Biochemist: The target is an NAD(+) diphosphatase from Clostridia, possibly just one domain of it: MKFNYCPICGRKLEIKDSWDEGGVPYCPVDDIMYFDTPKPCIIVAIINKDKILLLKQSYIFKDSKVLLSGYVTNGETVEETVHREVLEESGLKIKNLKYLGSEYLSSKEIIMLTFMAEYDGGELRKSSEVEGVNWTNIEDALCEMNQDKIGKNIVKKVLKEIGYIGDKAYRCECDIASD

The starting design is a 71-residue minibinder: MTPYETIRELIEELLLGSEANRILRKLDEFEAAGEKVPFTPEQYALILEAIAIKGSPETFAQFREIAKPPQ

Structure prediction before any mutation:
Amino acid sequence: MKFNYCPICGRKLEIKDSWDEGGVPYCPVDDIMYFDTPKPCIIVAIINKDKILLLKQSYIFKDSKVLLSGYVTNGETVEETVHREVLEESGLKIKNLKYLGSEYLSSKEIIMLTFMAEYDGGELRKSSEVEGVNWTNIEDALCEMNQDKIGKNIVKKVLKEIGYIGDKAYRCECDIASD
Amino acid sequence: MTPYETIRELIEELLLGSEANRILRKLDEFEAAGEKVPFTPEQYALILEAIAIKGSPETFAQFREIAKPPQ
Repeated sequence: MKFNYCPICGRKLEIKDSWDEGGVPYCPVDDIMYFDTPKPCIIVAIINKDKILLLKQSYIFKDSKVLLSGYVTNGETVEETVHREVLEESGLKIKNLKYLGSEYLSSKEIIMLTFMAEYDGGELRKSSEVEGVNWTNIEDALCEMNQDKIGKNIVKKVLKEIGYIGDKAYRCECDIASD
Repeated sequence: MTPYETIRELIEELLLGSEANRILRKLDEFEAAGEKVPFTPEQYALILEAIAIKGSPETFAQFREIAKPPQ
């Protein structure tokens, strides 16, 4: 994402020449160059037997359920971020974290690092910032996640990974289902 | 638009996930209470970055008007 102002002091950025990048937004007050990079985020499908953890949020994607996601912060690996976000948002511990690849969300310039994991303890509790966090039957998950396109792609990968056989999980995904 | 509404629209445009929802909930709760919003350092940084990318000098001033200074 391209910076127009310095996020530290608010001064309009200047352009500083760089051999490799051409002109780069620059704050002369803070002596910082702002390279155009995506924001890293994690998203995780947490599985407990035949159930998957879904969130109901109050604001963003409020008309569907979503997978748990969060920003990667300085001082953490992406795996540490997944564990921290899961504990903070759900009270849960997880194990067998598996990387499923990345997806780029161009509308927000976010690089999503996608994961699945297994429930490994803790008592489910919602944070005050969400409307709900619940175990949902995995066969119902795709029908409840219309606004979470990346989350739906992850659930499809999870269904393959766990060896799911059947049509019920996909009943809301087929454009010809109205036939 | 109020300063709260201005920051809300910016967060909805640029951010997602639990942290975006936490910021939006704080904006609503503290607006209703008539109090300055106590953002965490991480929330503060995310909002300032969003303003730096899509906002204006007025947007920074509006944010300073509604946010508690970090300590």

Where does it sit?

Structural biologist: Across the target's N-terminal loop, the loop around Tyr59, the strand carrying Tyr71, and nearby Glu89 and Lys108. Every structure and binding outcome here is computed, not measured.

Biochemist: The first round is E13D/E49I. Glu13's backbone hydrogen-bonds to the target's Lys108, while Glu49 rests on its Phe3 and salt-bridges its Lys39. Enhancing, neutral or detrimental?

Structural biologist: Strongly detrimental, by prediction. No reliable pose emerges, so I can't describe new contacts. Isoleucine cannot form that salt bridge, but either swap could be responsible.

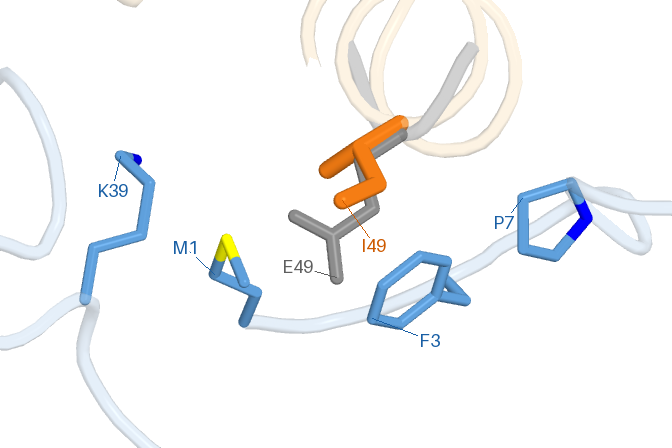
E49I near the target's Phe3, Pro7 and Lys39, with the old side chain gray, the new one orange and target residues blue. Here and below, any dashes link polar atoms that lie close in one sampled model; a bond that most other predictions lack is treated as absent in the text.

Biochemist: Back on the starting design, E13Q/L48F changes Glu13 again, along with Leu48, which lies against the target's Pro7 from helix 3. Is binding impaired?

Structural biologist: No, it's predicted to be preserved. Gln13 keeps the backbone bond, which needs no charge. Phe48 reaches the target's Cys9 and Gly10 too, without evident benefit.

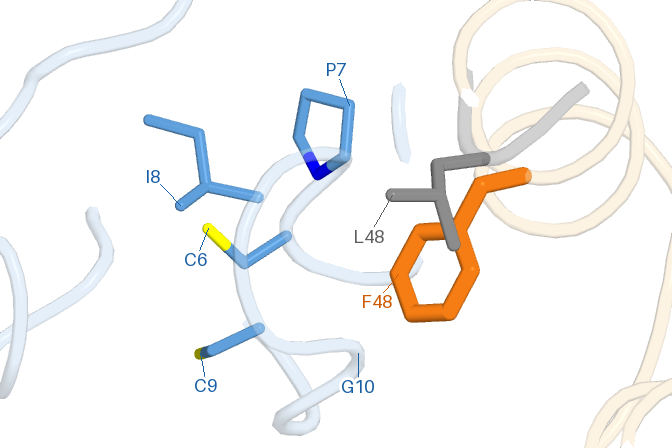
L48F beside the target's Pro7, Cys9 and Gly10.

Biochemist: N21D/L48S shrinks Leu48 and changes Asn21 in helix 2, which hydrogen-bonds to the target's Gln57 and the backbone of its Tyr59 and Ile60. A step backward?

Structural biologist: No, a predicted step forward, and both swaps enter the current lead. Asp21 bonds to the target backbone at Ser58, Tyr59 and Ile60, while Ser48 still touches Pro7. A carboxylate suits a loop offering backbone NH groups, which may explain the gain, though neither swap is isolated.

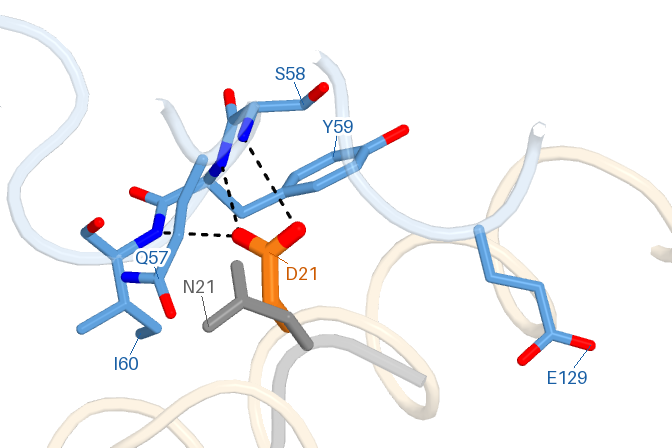
N21D at the target's Gln57, Ser58, Tyr59 and Ile60.

Biochemist: Now S18T/E58D. Ser18 hydrogen-bonds to the target's Glu89 and, through its backbone, to Gln57; the binder's Glu58 has no lasting contact. Stronger or weaker than the current lead?

Structural biologist: Neither; modelled binding is equivalent. Thr18 bonds to the target's Gln57 and Ser69 and leans on Glu89, apparently an even trade. Asp58 remains uninvolved.

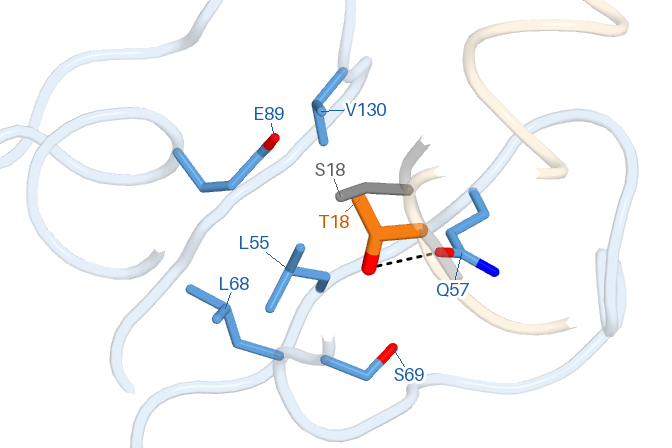
S18T among the target's Gln57, Ser69 and Glu89.

Biochemist: S18T/R25A repeats that Ser18 swap and trims Arg25, which bonds to the target's Ser58 and Ser128 backbone and lies against its Tyr59 and Glu129. Is the complex more or less stable?

Structural biologist: About equally stable, as computed. Thr18 behaves much as before, and Ala25 keeps the packing without the hydrogen bonds. Since threonine looked neutral already, those bonds seem dispensable.

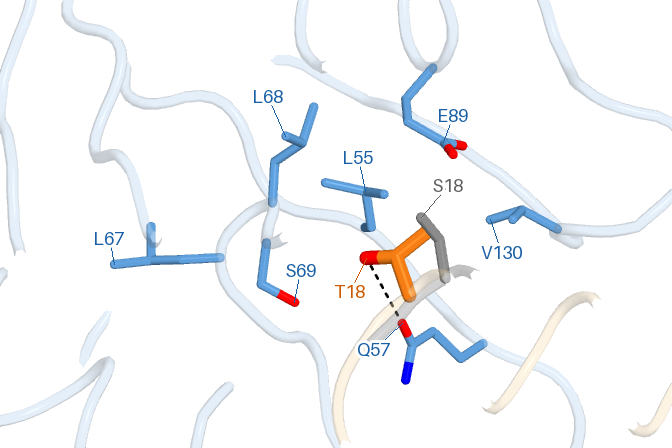
S18T with the target's Gln57, Leu67, Ser69 and Glu89.

Biochemist: S18A/E42Y removes Ser18's hydroxyl, which bonds to the target's Glu89, and enlarges Glu42, which only grazes its Tyr71 and Thr73. Is the target bound less tightly?

Structural biologist: Yes, less tightly in the prediction. Ala18 merely rests on Glu89, Tyr42 gains nothing, and helix 3 loses contact with the target's Tyr71 and Pro7. The missing hydroxyl may matter, or the tyrosine may unsettle that helix.

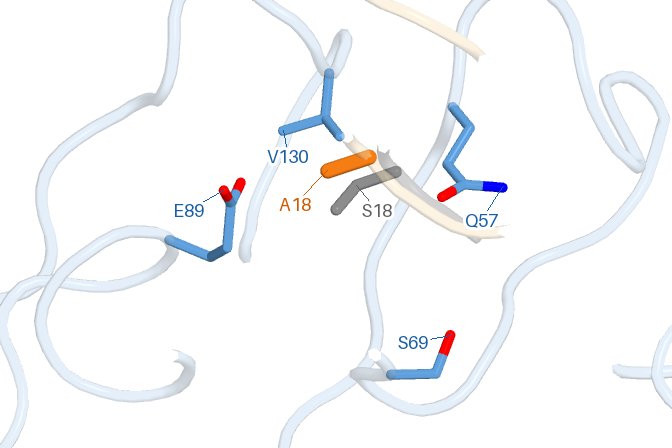
S18A near the target's Gln57, Ser69 and Glu89.

Biochemist: G17P/R25A trims Arg25 again, beside the target's Tyr59 and Glu129. Gly17, at the start of helix 2, hardly reaches the target's Gln57, Ile60 and Ser69. How do you classify the effect?

Structural biologist: Strongly enhancing, by prediction; both swaps join the current lead. Pro17 nestles against the target's Ile60, Phe61 and Lys108, neighboring Leu16 gains the target's Cys41 and Ser69, and Ala25 keeps Tyr59. Proline can stiffen a helix start while supplying nonpolar surface. R25A looked neutral earlier, so proline is the likelier cause, though it never appears as a lone swap.

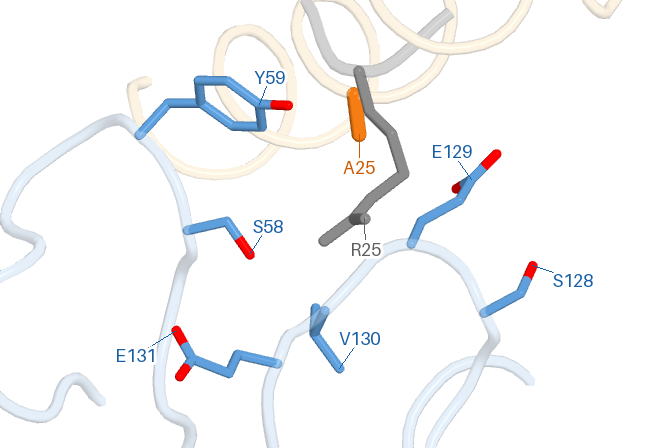
R25A beside the target's Ser58, Tyr59 and Glu129.

Biochemist: Next, L24R/A52F. Leu24 covers the target's Tyr59 and Ile60. Ala52 sits against its Phe3, Tyr5 and Pro7, pairing backbones with Asn4 and Tyr5. Is binding impaired?

Structural biologist: Yes, severely in the model. Arg24 loses Ile60, and Phe52 keeps the backbone bonds but stops packing on Tyr5, as does the binder's Phe60. Charge on a nonpolar patch and bulk in a snug spot could each hurt.

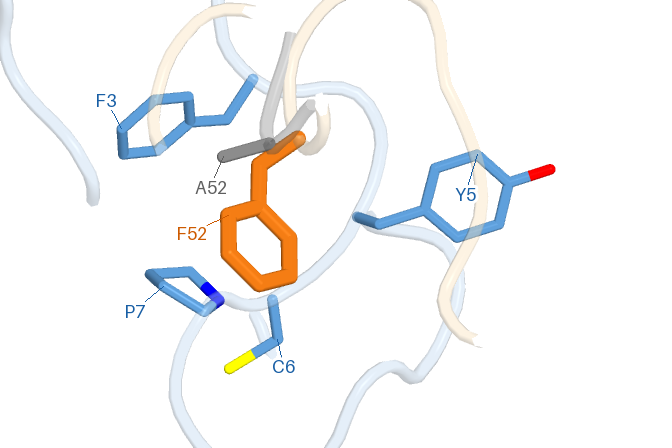
A52F against the target's Phe3, Tyr5 and Pro7.

Biochemist: In L14W/S48Y, Leu14 starts out touching the target's Met1, and Ser48 its Pro7. Would this set the binder back?

Structural biologist: No, the prediction is more like standing still. Trp14 adds the target's Lys108 and Glu109, and Tyr48 bonds to the backbone of its Cys9 and Gly10, but the binder's Arg22 loses several contacts. Position 48 seems to accept large rings without rewarding them.

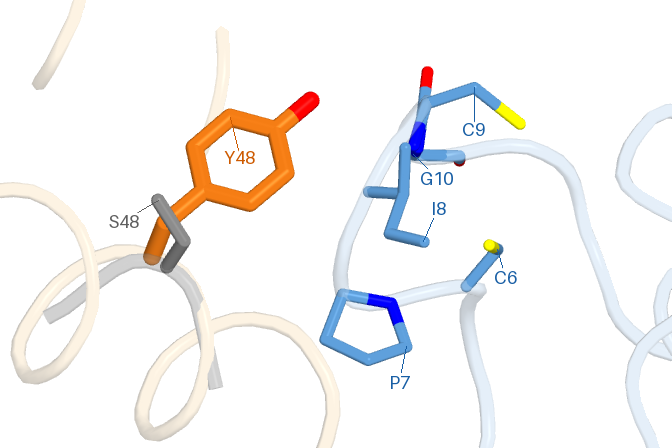
S48Y beside the target's Pro7, Cys9 and Gly10.

Biochemist: Consider L15N/E49Q. Leu15, in the loop after helix 1, bonds through its backbone to the target's Lys108. Glu49 meets its Phe3, Pro7 and Lys39. A stronger binder or a weaker one?

Structural biologist: A far weaker one, as modelled. Asn15 keeps its backbone bond and adds a bond to the target's Tyr71. Gln49 loses Pro7 and reduces the Lys39 salt bridge to a hydrogen bond. I suspect the lost charge, although a polar residue at 15 could also disturb the loop.

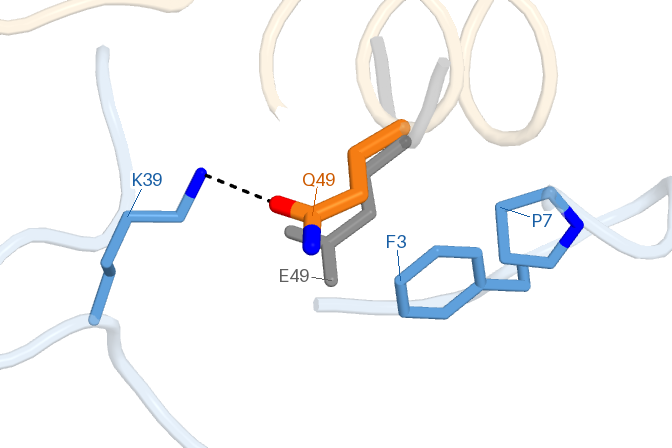
E49Q near the target's Phe3, Pro7 and Lys39.

Biochemist: P17F/A25N replaces Pro17, against the target's Ile60, Phe61 and Lys108, and Ala25, against its Tyr59. What happens to the complex's stability?

Structural biologist: It's expected to stay about equal. Phe17 retains Ile60 and Phe61, and Asn25 adds a bond to the target's Glu129 backbone. So covering that nonpolar patch may matter more than proline's rigidity.

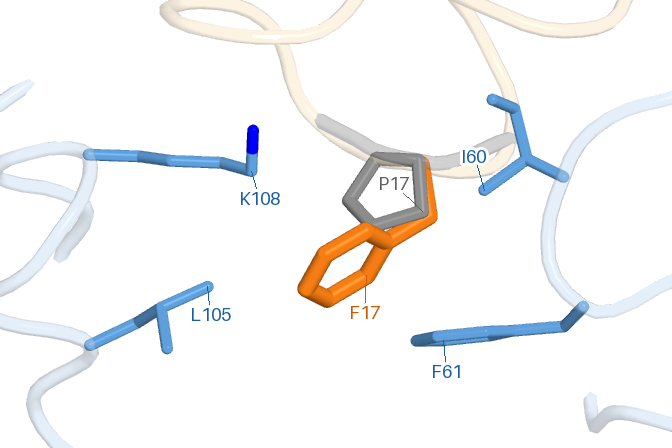
P17F with the target's Ile60, Phe61 and Lys108.

Biochemist: P17K/F60W puts lysine on that same patch and enlarges the binder's Phe60, which lies on the target's Tyr5, Pro7 and Gly10. Does the grip loosen?

Structural biologist: Yes, predicted binding is looser. Lys17 keeps proline's partners but brings positive charge near the target's Lys108, while Trp60 retains only Gly10. Repulsion or lost packing could account for it.

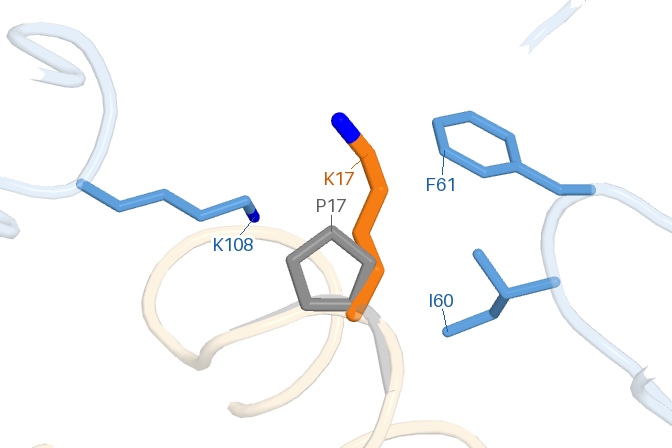
P17K against the target's Ile60, Phe61 and Lys108.

Biochemist: Take E12R/D21E. Glu12's backbone bonds to the target's Lys108, and Asp21 holds the backbone from its Ser58 to Ile60. Helpful, neutral or harmful?

Structural biologist: Neutral, by prediction. Arg12 keeps the backbone bond despite the reversed charge, and Glu21 holds the same stretch of loop. Either carboxylate appears to serve at 21.

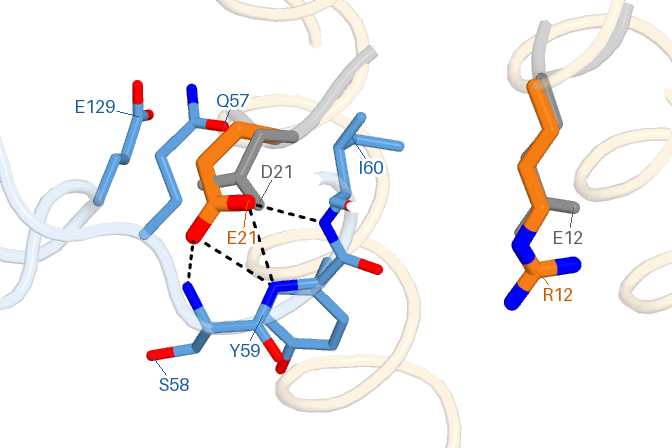
D21E, from E12R/D21E, at the target's Gln57, Ser58, Tyr59 and Ile60.

Biochemist: In A20K/L46I, Ala20 only brushes the target's Ile60, while Leu46 rests on its Tyr71. Does binding suffer?

Structural biologist: Yes, heavily in the model. Ile46 keeps Tyr71. Lys20 reaches Ile60 but sits close to the target's Lys108, and the binder's Leu15 loses its bond to that lysine. Repulsion is plausible, though isoleucine's branching might contribute.

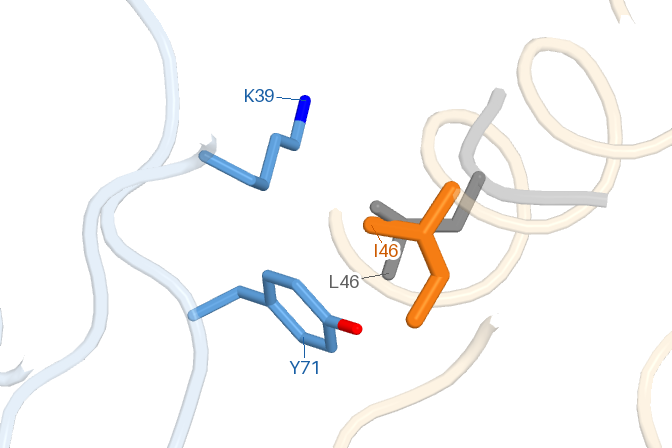
L46I beside the target's Lys39 and Tyr71.

Biochemist: L15D/E42F changes Leu15, backbone-bonded to the target's Lys108, and Glu42, just skimming its Thr73. Is that a step backward?

Structural biologist: Yes, predicted binding worsens sharply. Asp15 gains a salt bridge to Lys108, and Phe42 settles on the target's Tyr71 and Thr73, though the binder's Pro17 loses Lys108. The new contacts don't explain the drop. Both polar replacements for Leu15 accompany large losses, so leucine may support the loop's shape, but both rings at 42 accompany losses too.

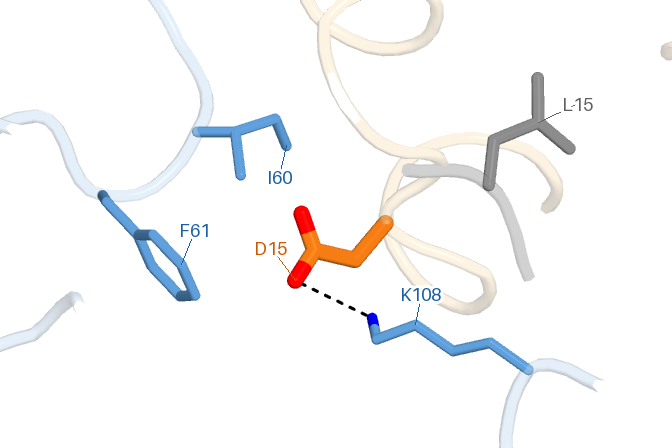
L15D near the target's Ile60, Phe61 and Lys108, with the old binder laid onto the new pose.

Biochemist: Now R22K/E49T. Arg22 salt-bridges the target's Glu85 and Glu89 and bonds to its Ser69 backbone; Glu49 pairs with its Lys39. Stronger or weaker than the current lead?

Structural biologist: Weaker, as computed. Lys22 pairs with the target's Glu89 and Glu129 but gives up Glu85 and Ser69, and Thr49 touches only Phe3. Arginine's broad head may bridge partners that lysine cannot, and the Lys39 pairing is gone again.

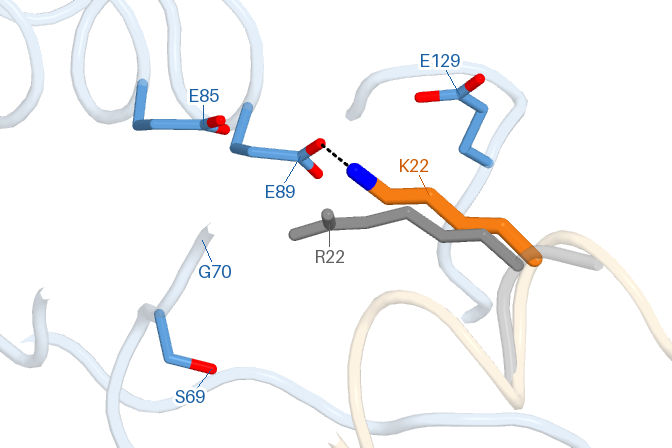
R22K among the target's Ser69, Glu85, Glu89 and Glu129.

Biochemist: D28L/A52V changes Asp28, which hydrogen-bonds to and rests on the target's Tyr59, and Ala52, tucked against its Phe3, Tyr5 and Pro7. More stable or less?

Structural biologist: The modelled complex is less stable. Leu28 keeps only the packing. Val52 retains alanine's contacts, but the binder's Arg22 and Leu24 lose some of theirs. Extra bulk at 52 might shift the binder, or the missing hydrogen bond might matter.

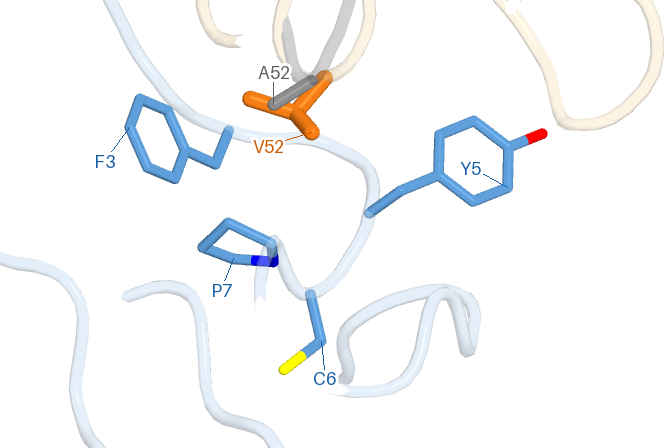
A52V against the target's Phe3, Tyr5 and Pro7.

Biochemist: K26N/D28F replaces Lys26, at the fringe of the target's Glu129, and again Asp28, bonded to its Tyr59. Is the target held less tightly?

Structural biologist: No, about as tightly in the prediction. Asn26 has no persistent contact, and Phe28 lies on Tyr59 without the hydrogen bond. That bond seems optional, which points toward Val52 in the previous round.

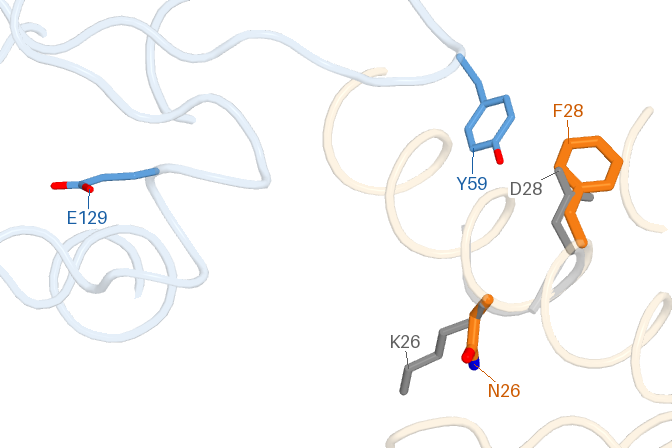
K26N/D28F beside the target's Tyr59 and Glu129.

Biochemist: Which design comes out best overall?

Structural biologist: The one carrying G17P/N21D/R25A/L48S, with a confidently modelled interface and far better predicted binding than the start: MTPYETIRELIEELLLPSEADRILAKLDEFEAAGEKVPFTPEQYALISEAIAIKGSPETFAQFREIAKPPQ

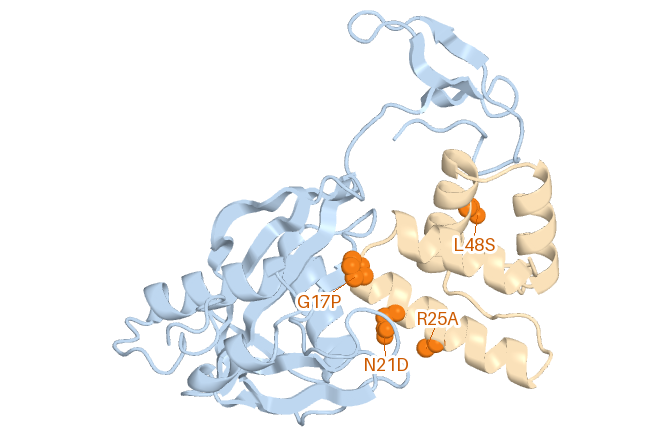
The final complex, with the target pale blue, the binder pale orange and side chains differing from the start as orange spheres.

Biochemist: So what does this target want from a binder?

Structural biologist: The predictions favor a nonpolar residue at 17, proline or phenylalanine, over the target's Ile60 and Phe61, and a carboxylate at 21 facing its Ser58-to-Ile60 backbone. The binder's Leu16, never varied, packs around the target's Cys41, Tyr71, Ile110 and Met112. Serine or threonine suits 18, Arg22 meets the target's acidic helix, and Leu24 covers its Tyr59 and Ile60. Along the target's N-terminal region, they favor Glu49 paired with Lys39, a small Ala52, and Phe60 on Tyr5 and Pro7. Binder positions 12, 25, 26, 28 and 48 look permissive.

They argue against lysine at 17 or 20 near the target's Lys108, polar replacements for Leu15, rings at 42, an uncharged residue at 49 and bulk at 52. Every swap came paired, so these assignments remain inferences.